# Fitting an antibody to a helical face of an anti-anti-sigma factor

How does an antibody grip a surface where acidic, basic and nonpolar side chains sit side by side? Covering a nonpolar group is usually favorable, but stripping water from a charge is costly unless a partner replaces it. That is the problem at our largely helical site on an anti-anti-sigma factor from Catenuloplanes.

Target: MKSEDGEGTIRLSISGDVDNDVAPALTDIIANAADQPGTGPIVVDLDRVSALTAAGIRALLEGRAAAERCDRPYRIVNVHDETAGHALRVSGLADIAEPVTVVHQRR

Starting antibody Fv: VH: QVQLVQSGAEVKKPGSSVKVSCKASGYTFTDYDINWVRQAPGQGLEWMGRIYPKEDLIDYNGKFKGRVTITADKSTSTAYMELSSLRSEDTAVYYCARSELIQGDLDYWGQGTLVTVSS VL: DIVMTQTPLSLPVTPGEPASISCRSSKSLLRPYGRTKLYWYLQKPGQSPQLLIYQVSNRFSGVPDRFSGSGSGTDFTLKISRVEAEDVGVYYCAQDYNYTLTFGGGTKVEIK

The two are predicted to dock like this:
Amino acid sequence: MKSEDGEGTIRLSISGDVDNDVAPALTDIIANAADQPGTGPIVVDLDRVSALTAAGIRALLEGRAAAERCDRPYRIVNVHDETAGHALRVSGLADIAEPVTVVHQRR
Amino acid sequence: QVQLVQSGAEVKKPGSSVKVSCKASGYTFTDYDINWVRQAPGQGLEWMGRIYPKEDLIDYNGKFKGRVTITADKSTSTAYMELSSLRSEDTAVYYCARSELIQGDLDYWGQGTLVTVSS
Amino acid sequence: DIVMTQTPLSLPVTPGEPASISCRSSKSLLRPYGRTKLYWYLQKPGQSPQLLIYQVSNRFSGVPDRFSGSGSGTDFTLKISRVEAEDVGVYYCAQDYNYTLTFGGGTKVEIK
Repeated sequence: MKSEDGEGTIRLSISGDVDNDVAPALTDIIANAADQPGTGPIVVDLDRVSALTAAGIRALLEGRAAAERCDRPYRIVNVHDETAGHALRVSGLADIAEPVTVVHQRR
Repeated sequence: QVQLVQSGAEVKKPGSSVKVSCKASGYTFTDYDINWVRQAPGQGLEWMGRIYPKEDLIDYNGKFKGRVTITADKSTSTAYMELSSLRSEDTAVYYCARSELIQGDLDYWGQGTLVTVSS
Repeated sequence: DIVMTQTPLSLPVTPGEPASISCRSSKSLLRPYGRTKLYWYLQKPGQSPQLLIYQVSNRFSGVPDRFSGSGSGTDFTLKISRVEAEDVGVYYCAQDYNYTLTFGGGTKVEIK
């Protein structure tokens, strides 16, 4: 059962290297998520990404276009500077990419 | 009136480098990719890489093993491709071509630059 | 890399007759949530290549309607309904499925 008040967020946890072999699948996963029922944001979580290549960045750009076509907000979170942060800062995604925060939720 | 104008033909010796320029006009240079494609005599087309000048996002064809360097100068709306450690099989016409960032269709092409590598 | 295989390699035609060129990819180019990144280019003798068809079937600006593209997955076709003398040259298919652009080997269309 879904609540529409602050629910409907779809979080996609990505792990490993995002290169040419994986990039089309990444775009398709984002597009499929955006096509699901709901109006909440699509959140792409890069916490476990080991490397992000130019192909991976282009896949994230295409994923943004897919979310926009479905009228859903799009966020990229938990970006580690040593693996993906530099690449995202030199791309068109820098303004929606959020680094790993040092202050986490209390347990 | 999109136009891509390339530098002139070059004759090079094996082991040297060549740098080909591609000056763009008639559109907002930083909003599109510039691709580099070569064609050896009597052969087909081979993609070398591309740059998105707004963010210096560069894709390389790995077949060139780091011999290709692609750059752009936003102040002059000019892209460059440099190929190092030239070999005789690098003799080709080198084209620049524009594409939309996501779509990848090469909609406008430069006139080509013949690079001849001879010993 | 995704290999693009074109047939035939050479296609002699009589003006006014139809022509058909096949392009097959080594991997499916199908994108369930996106457009198939399959393109057709024409290189006329002594000229730079020019875009004819993008995303399988869309004609680029100024391309006559005698050119049409079709296909899906691994099998794609360019058709010329009535070949004209200015249509001679080498036709290339190309793909950008995985952000590494590759071309087919080309099909030379010539008047017989």

All structures and effects here are computed rather than measured, each outcome coming from a comparison of modelled interfaces. Antibody residues are labelled VH or VL, unlabelled residues belong to the target, and numbering is sequential along each chain. Each design is compared with the parent sequence, the best so far.

## 1. VL N98→H

Up, down or flat: where does binding go after VL N98→H?

Prediction: Down. In CDR-L3, histidine keeps asparagine's backbone hydrogen bond to N20 and its contact with P24, and even adds packing against N20. These contacts do not explain the decline.

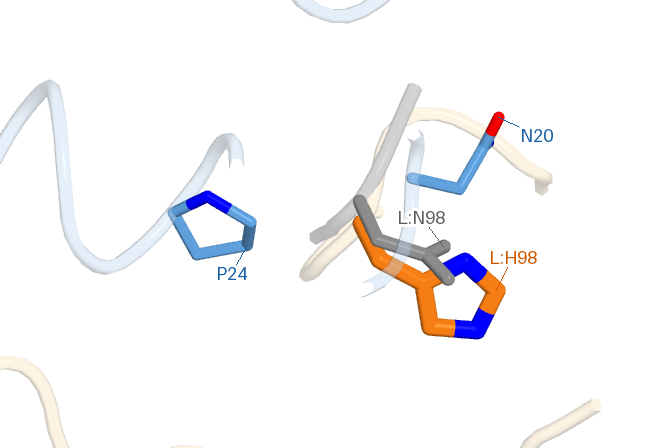
VL N98→H beside N20 and P24, with the old side chain gray, the new one orange and target residues blue. In every panel, a dashed line is a polar contact in that particular model; the text follows the consensus of the predictions, so the two can differ.

## 2. VH I102→T

Would we expect VH I102→T to bind less well than the parent sequence?

Prediction: No, better binding is expected, and the swap is kept. Isoleucine in CDR-H3 rests against E62, whereas threonine rests against R58. A smaller, polar side chain may suit these charged neighbors in this particular design.

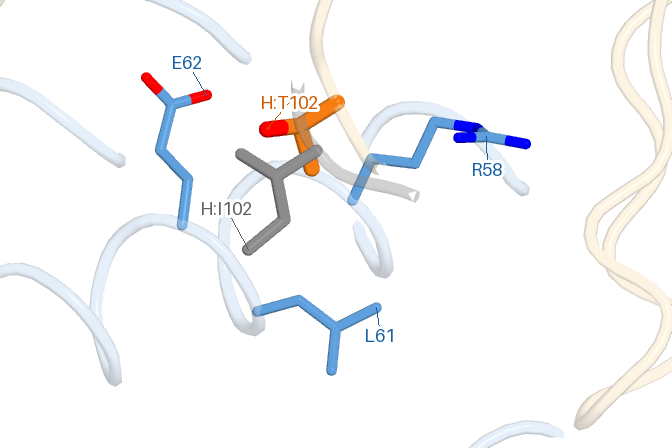
VH I102→T with target R58, L61 and E62.

## 3. VL Y99→M

True or false: VL Y99→M would outperform the parent sequence.

Prediction: False, it would underperform. Like this CDR-L3 tyrosine, methionine lies against A23, A55, R58 and A59, but the hydrogen bonds to T27 and E62 disappear. Filling the space apparently cannot replace the ring and its hydroxyl.

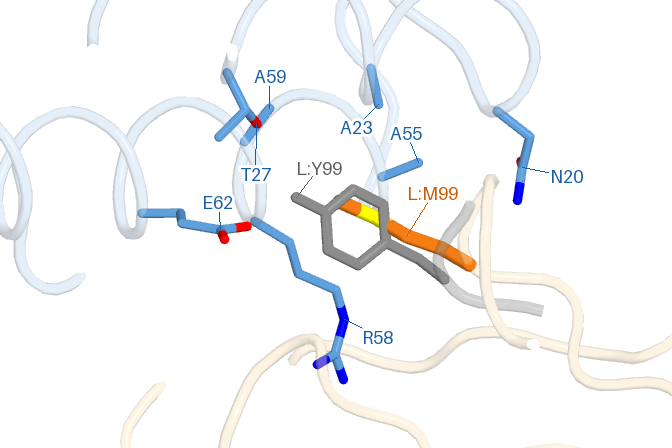
VL Y99→M among target A23, T27, A55, R58, A59 and E62.

## 4. VL R31→H/VL Y99→K

Does VL R31→H/VL Y99→K push predicted affinity up or down?

Prediction: Far down, and the antibody can no longer be placed reliably. In the parent sequence, VL R31 of CDR-L1 forms salt bridges with D28 and E62, while VL Y99 hydrogen-bonds to T27 and E62. Histidine is mostly neutral and lysine has no ring, so either swap could be responsible.

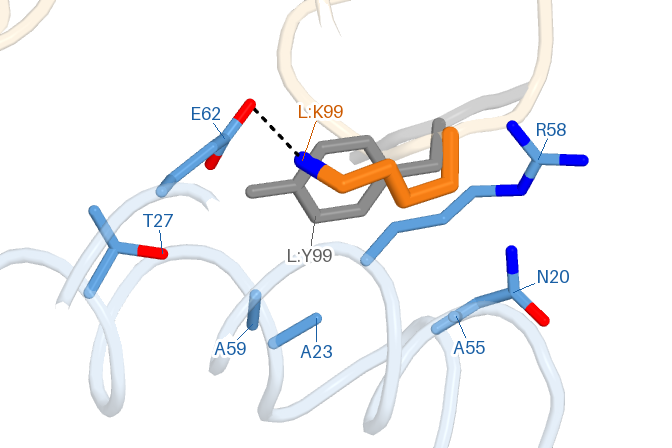
VL Y99→K with target A23, T27, R58 and E62.

## 5. VH E55→F/VL G34→L

What happens to binding if we go with VH E55→F/VL G34→L?

Prediction: It improves, and both swaps carry forward. In CDR-H2, phenylalanine gives up glutamate's hydrogen bond to the G92 backbone, stays against S91 and G92, and reaches nonpolar L61. In CDR-L1, leucine meets T27 and E62, where glycine makes no lasting contact. Added packing plausibly helps, though we cannot credit either swap alone.

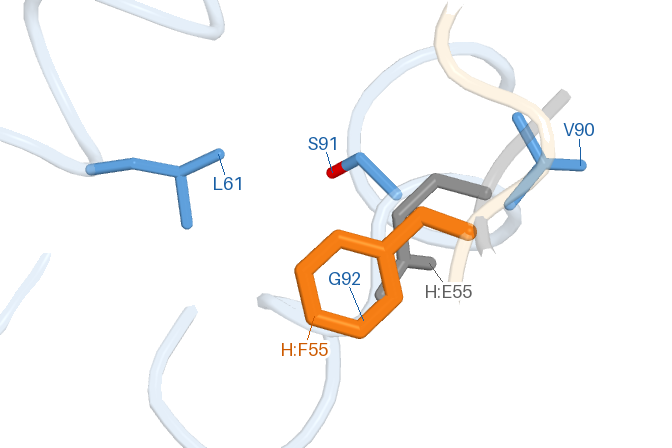
VH E55→F near target L61, V90, S91 and G92.

## 6. VH D33→T/VL Y99→F

Is VH D33→T/VL Y99→F a tighter or a looser binder than the parent sequence?

Prediction: Much looser, with no trustworthy bound arrangement. Threonine cannot reproduce the salt bridge from VH D33 in CDR-H1 to R58, and phenylalanine lacks the hydroxyl that serves T27 and E62. Both losses may contribute.

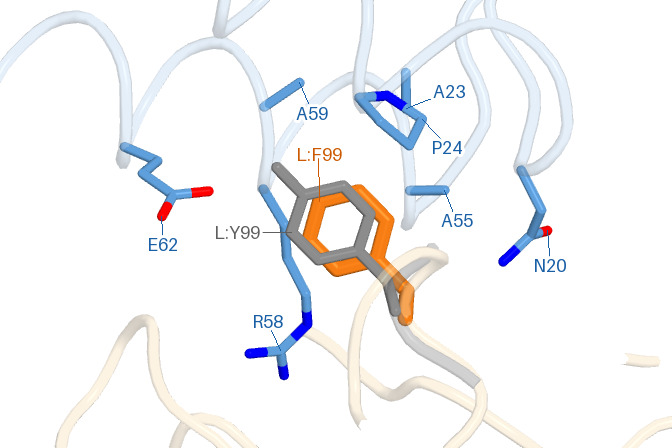
VL Y99→F, overlaid on the earlier design's pose, near target A23, R58 and E62.

## 7. VH T102→I

Is binding up, down or flat after VH T102→I?

Prediction: Flat, so threonine stays. It now touches R58 and E62, while isoleucine touches only E62. The backbone hydrogen bond between VH L57 and R58 also goes, as do the contacts of VL R31 with P24 and D28. These losses leave the tie unexplained, but threonine's earlier advantage seems to depend on its surroundings.

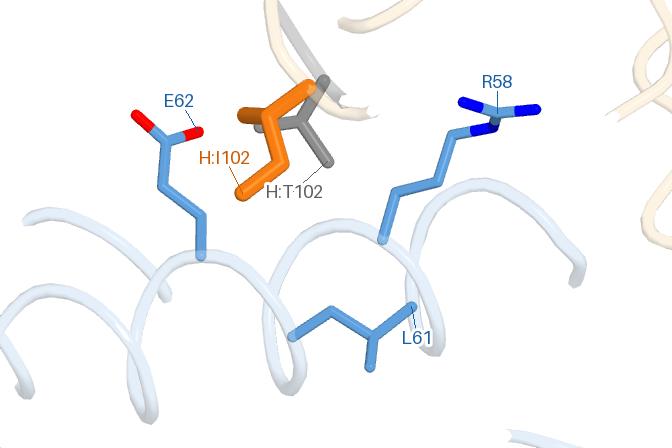
VH T102→I with target R58, L61 and E62.

## 8. VL Y97→G

Should we anticipate weaker binding from VL Y97→G?

Prediction: Yes, weaker. This CDR-L3 tyrosine lies against P24, which glycine scarcely reaches. Although VL Y99 picks up P24, VL R31 and VL N98 stop packing there, and VL L34 leaves T27. Aromatic rings pair well with proline, and this one may also brace its neighbors.

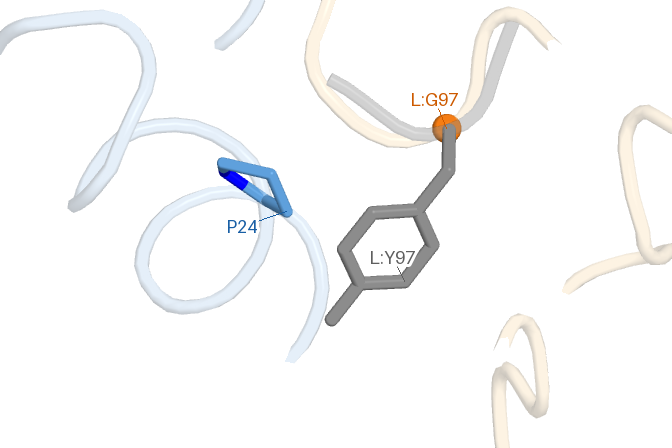
VL Y97→G beside target P24.

## 9. VH L57→Y

True or false: VH L57→Y would bind better than the parent sequence.

Prediction: False, it would bind less well. Leucine in CDR-H2 nestles against A54, I57 and R58, with a backbone hydrogen bond to R58. With tyrosine the antibody docks differently, and the ring meets I10, L12, I29 and A33. The original niche may be too tight for it.

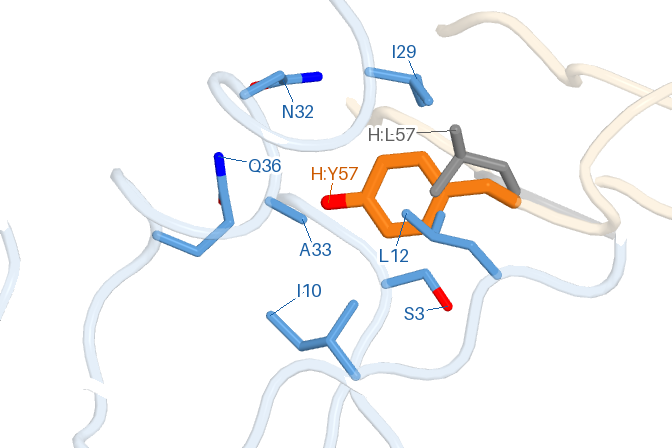
VH L57→Y, with the old binder overlaid on the new pose, near target I10, L12, I29 and A33.

## 10. VL Y97→S

Which way would you say VL Y97→S moves affinity?

Prediction: Down. Serine only grazes P24, and VL R31 again loses its packing there while VL Y99 gains some. Since serine and glycine both fall short, the missing ring is a likelier cause than glycine's flexibility.

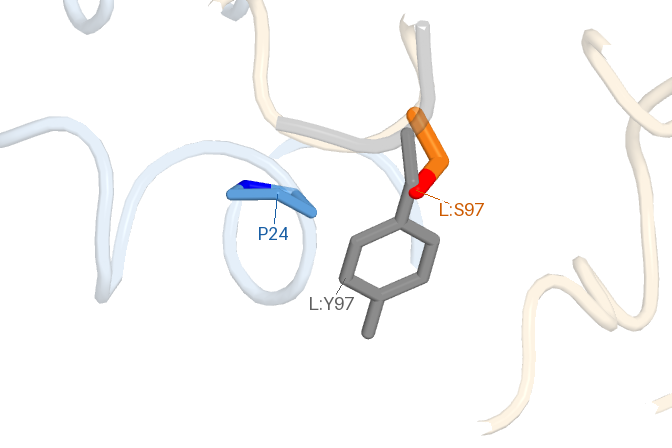
VL Y97→S beside target P24.

## 11. VL L34→I

What becomes of binding with VL L34→I?

Prediction: It is roughly unchanged, and leucine stays. Isoleucine keeps the contact with T27 but loses E62. Meanwhile VL P32 meets D28, and VH L101 gains a backbone hydrogen bond to R58. The position seems to accept either isomer.

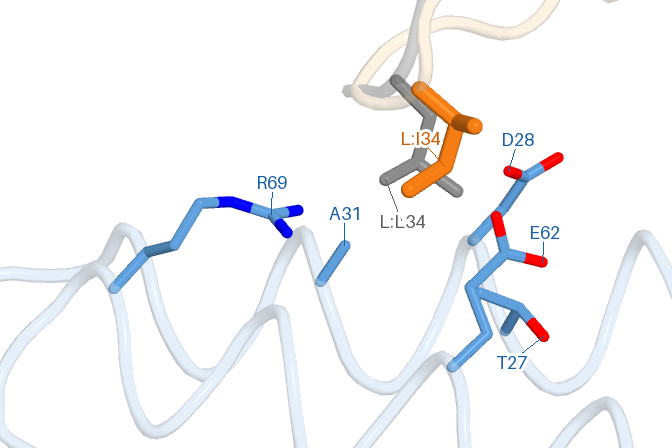
VL L34→I among target T27, D28, A31, E62 and R69.

## 12. VH L57→K

Tighter or looser: how does VH L57→K compare with the parent sequence?

Prediction: Far looser, and no dependable complex emerges. Lysine would bring a positive charge into leucine's place beside nonpolar A54 and I57 and positive R58. Burying that charge near another is probably costly.

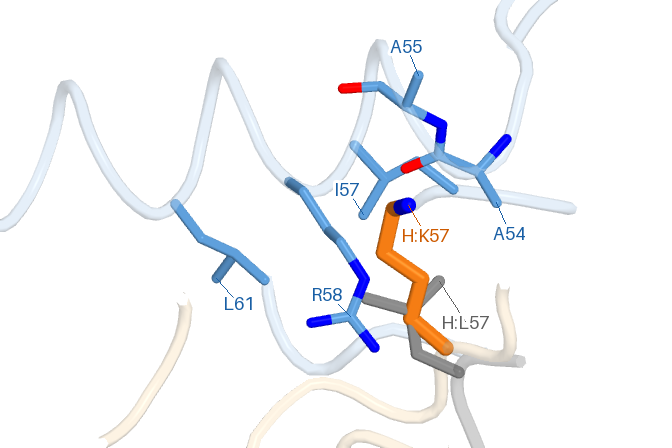
VH L57→K, overlaid on the earlier design's pose, near target A54, I57 and R58.

## 13. VL T100→M

Does VL T100→M send binding up, send it down or leave it flat?

Prediction: Up, and the swap joins the parent sequence. Threonine in CDR-L3 hydrogen-bonds to N20, whereas methionine hardly brushes it. Elsewhere, VH T102 gains contact with L61. The local contacts do not account for the gain, which may be indirect.

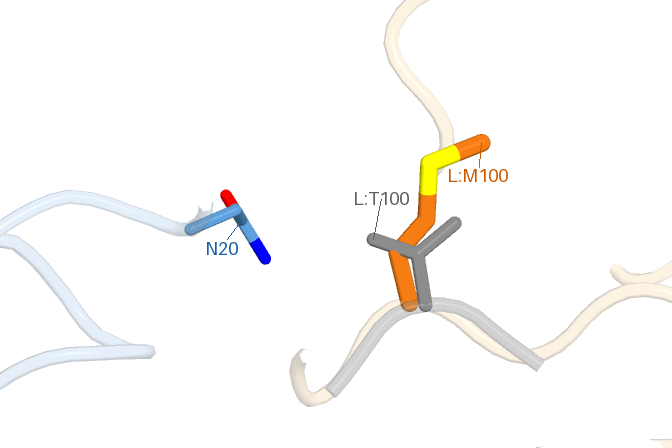
VL T100→M beside target N20.

## 14. VH D33→S

Would you expect VH D33→S to bind less well than the parent sequence?

Prediction: Yes, weaker binding is expected. The salt bridge to R58 becomes a hydrogen bond, probably a poorer match for arginine's charge. VL R31 also trades D28 for E62, VL L34 leaves T27, and VH L101 gains a backbone hydrogen bond to R58.

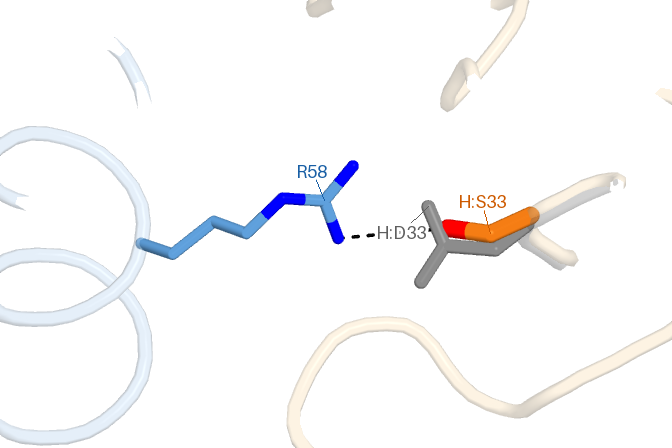
VH D33→S beside target R58.

## 15. VH D33→K

True or false: VH D33→K would beat the parent sequence.

Prediction: False, it would fall far behind, with no convincing placement on the target. Reversing the charge removes a salt-bridge partner for R58 and likely turns attraction into repulsion, especially with VH R50 already near that arginine.

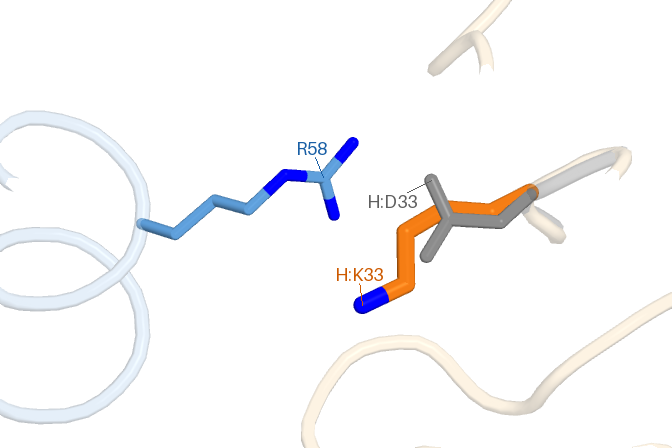
VH D33→K, overlaid on the earlier design's pose, beside target R58.

## 16. VH D33→G

In your view, does VH D33→G raise or lower affinity?

Prediction: It lowers it sharply. Glycine makes no stable contact in place of the R58 salt bridge. The surrounding shifts resemble those with serine, plus a hydrogen bond from VH Q103 to E62. Serine's milder decline suggests that its bond to R58 partly stands in for the charge.

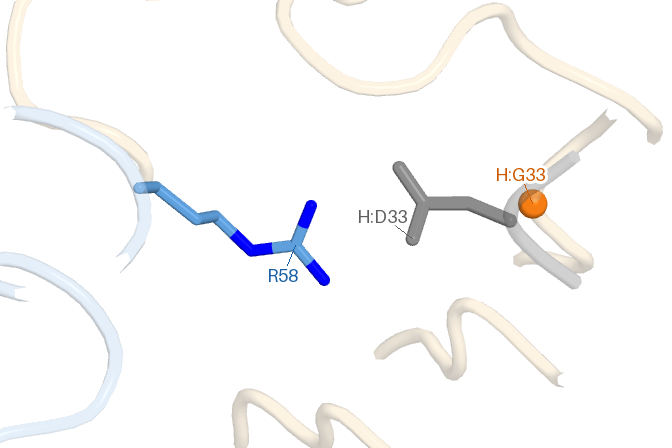
VH D33→G beside target R58.

## What does this target want from a binder?

The best overall is design 13, carrying VH E55→F/VH I102→T/VL G34→L/VL T100→M. It is predicted to bind far better than the starting antibody, and its interface is modelled with confidence.

Final sequence: VH: QVQLVQSGAEVKKPGSSVKVSCKASGYTFTDYDINWVRQAPGQGLEWMGRIYPKFDLIDYNGKFKGRVTITADKSTSTAYMELSSLRSEDTAVYYCARSELTQGDLDYWGQGTLVTVSS VL: DIVMTQTPLSLPVTPGEPASISCRSSKSLLRPYLRTKLYWYLQKPGQSPQLLIYQVSNRFSGVPDRFSGSGSGTDFTLKISRVEAEDVGVYYCAQDYNYMLTFGGGTKVEIK

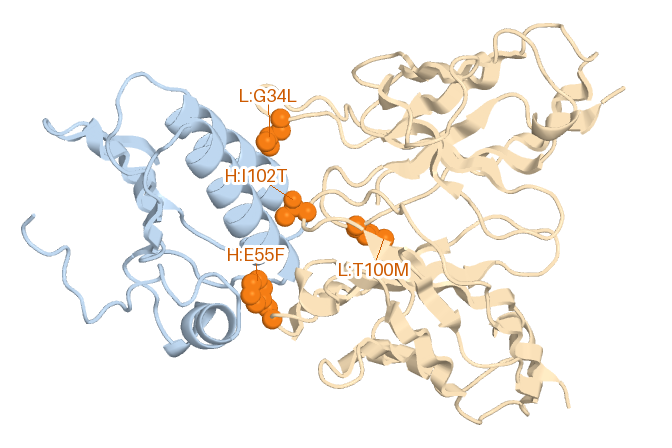
The whole final complex, with the target pale blue, the binder pale orange and side chains that differ from the start as orange spheres.

The predictions favor an acidic partner for R58 at VH 33 and a compact, nonpolar leucine at VH 57 beside A54 and I57. They favor tyrosine at VL 97 to cover P24, and at VL 99 to combine packing with hydrogen bonds to T27 and E62. Salt bridges from VH D59 to R58, VL R31 to D28 and VL K37 to E62 complete the charge pairing, though no design tests those residues alone.

Phenylalanine at VH 55 and leucine at VL 34 are favored as a pair, with isoleucine about as good at VL 34. Methionine is favored at VL 100 for unclear reasons, while the preference for threonine at VH 102 depends on context. The predictions argue against removing or reversing the charge at VH 33, putting a large ring or a positive charge at VH 57, shrinking VL 97, or giving up the hydroxyl-bearing ring at VL 99.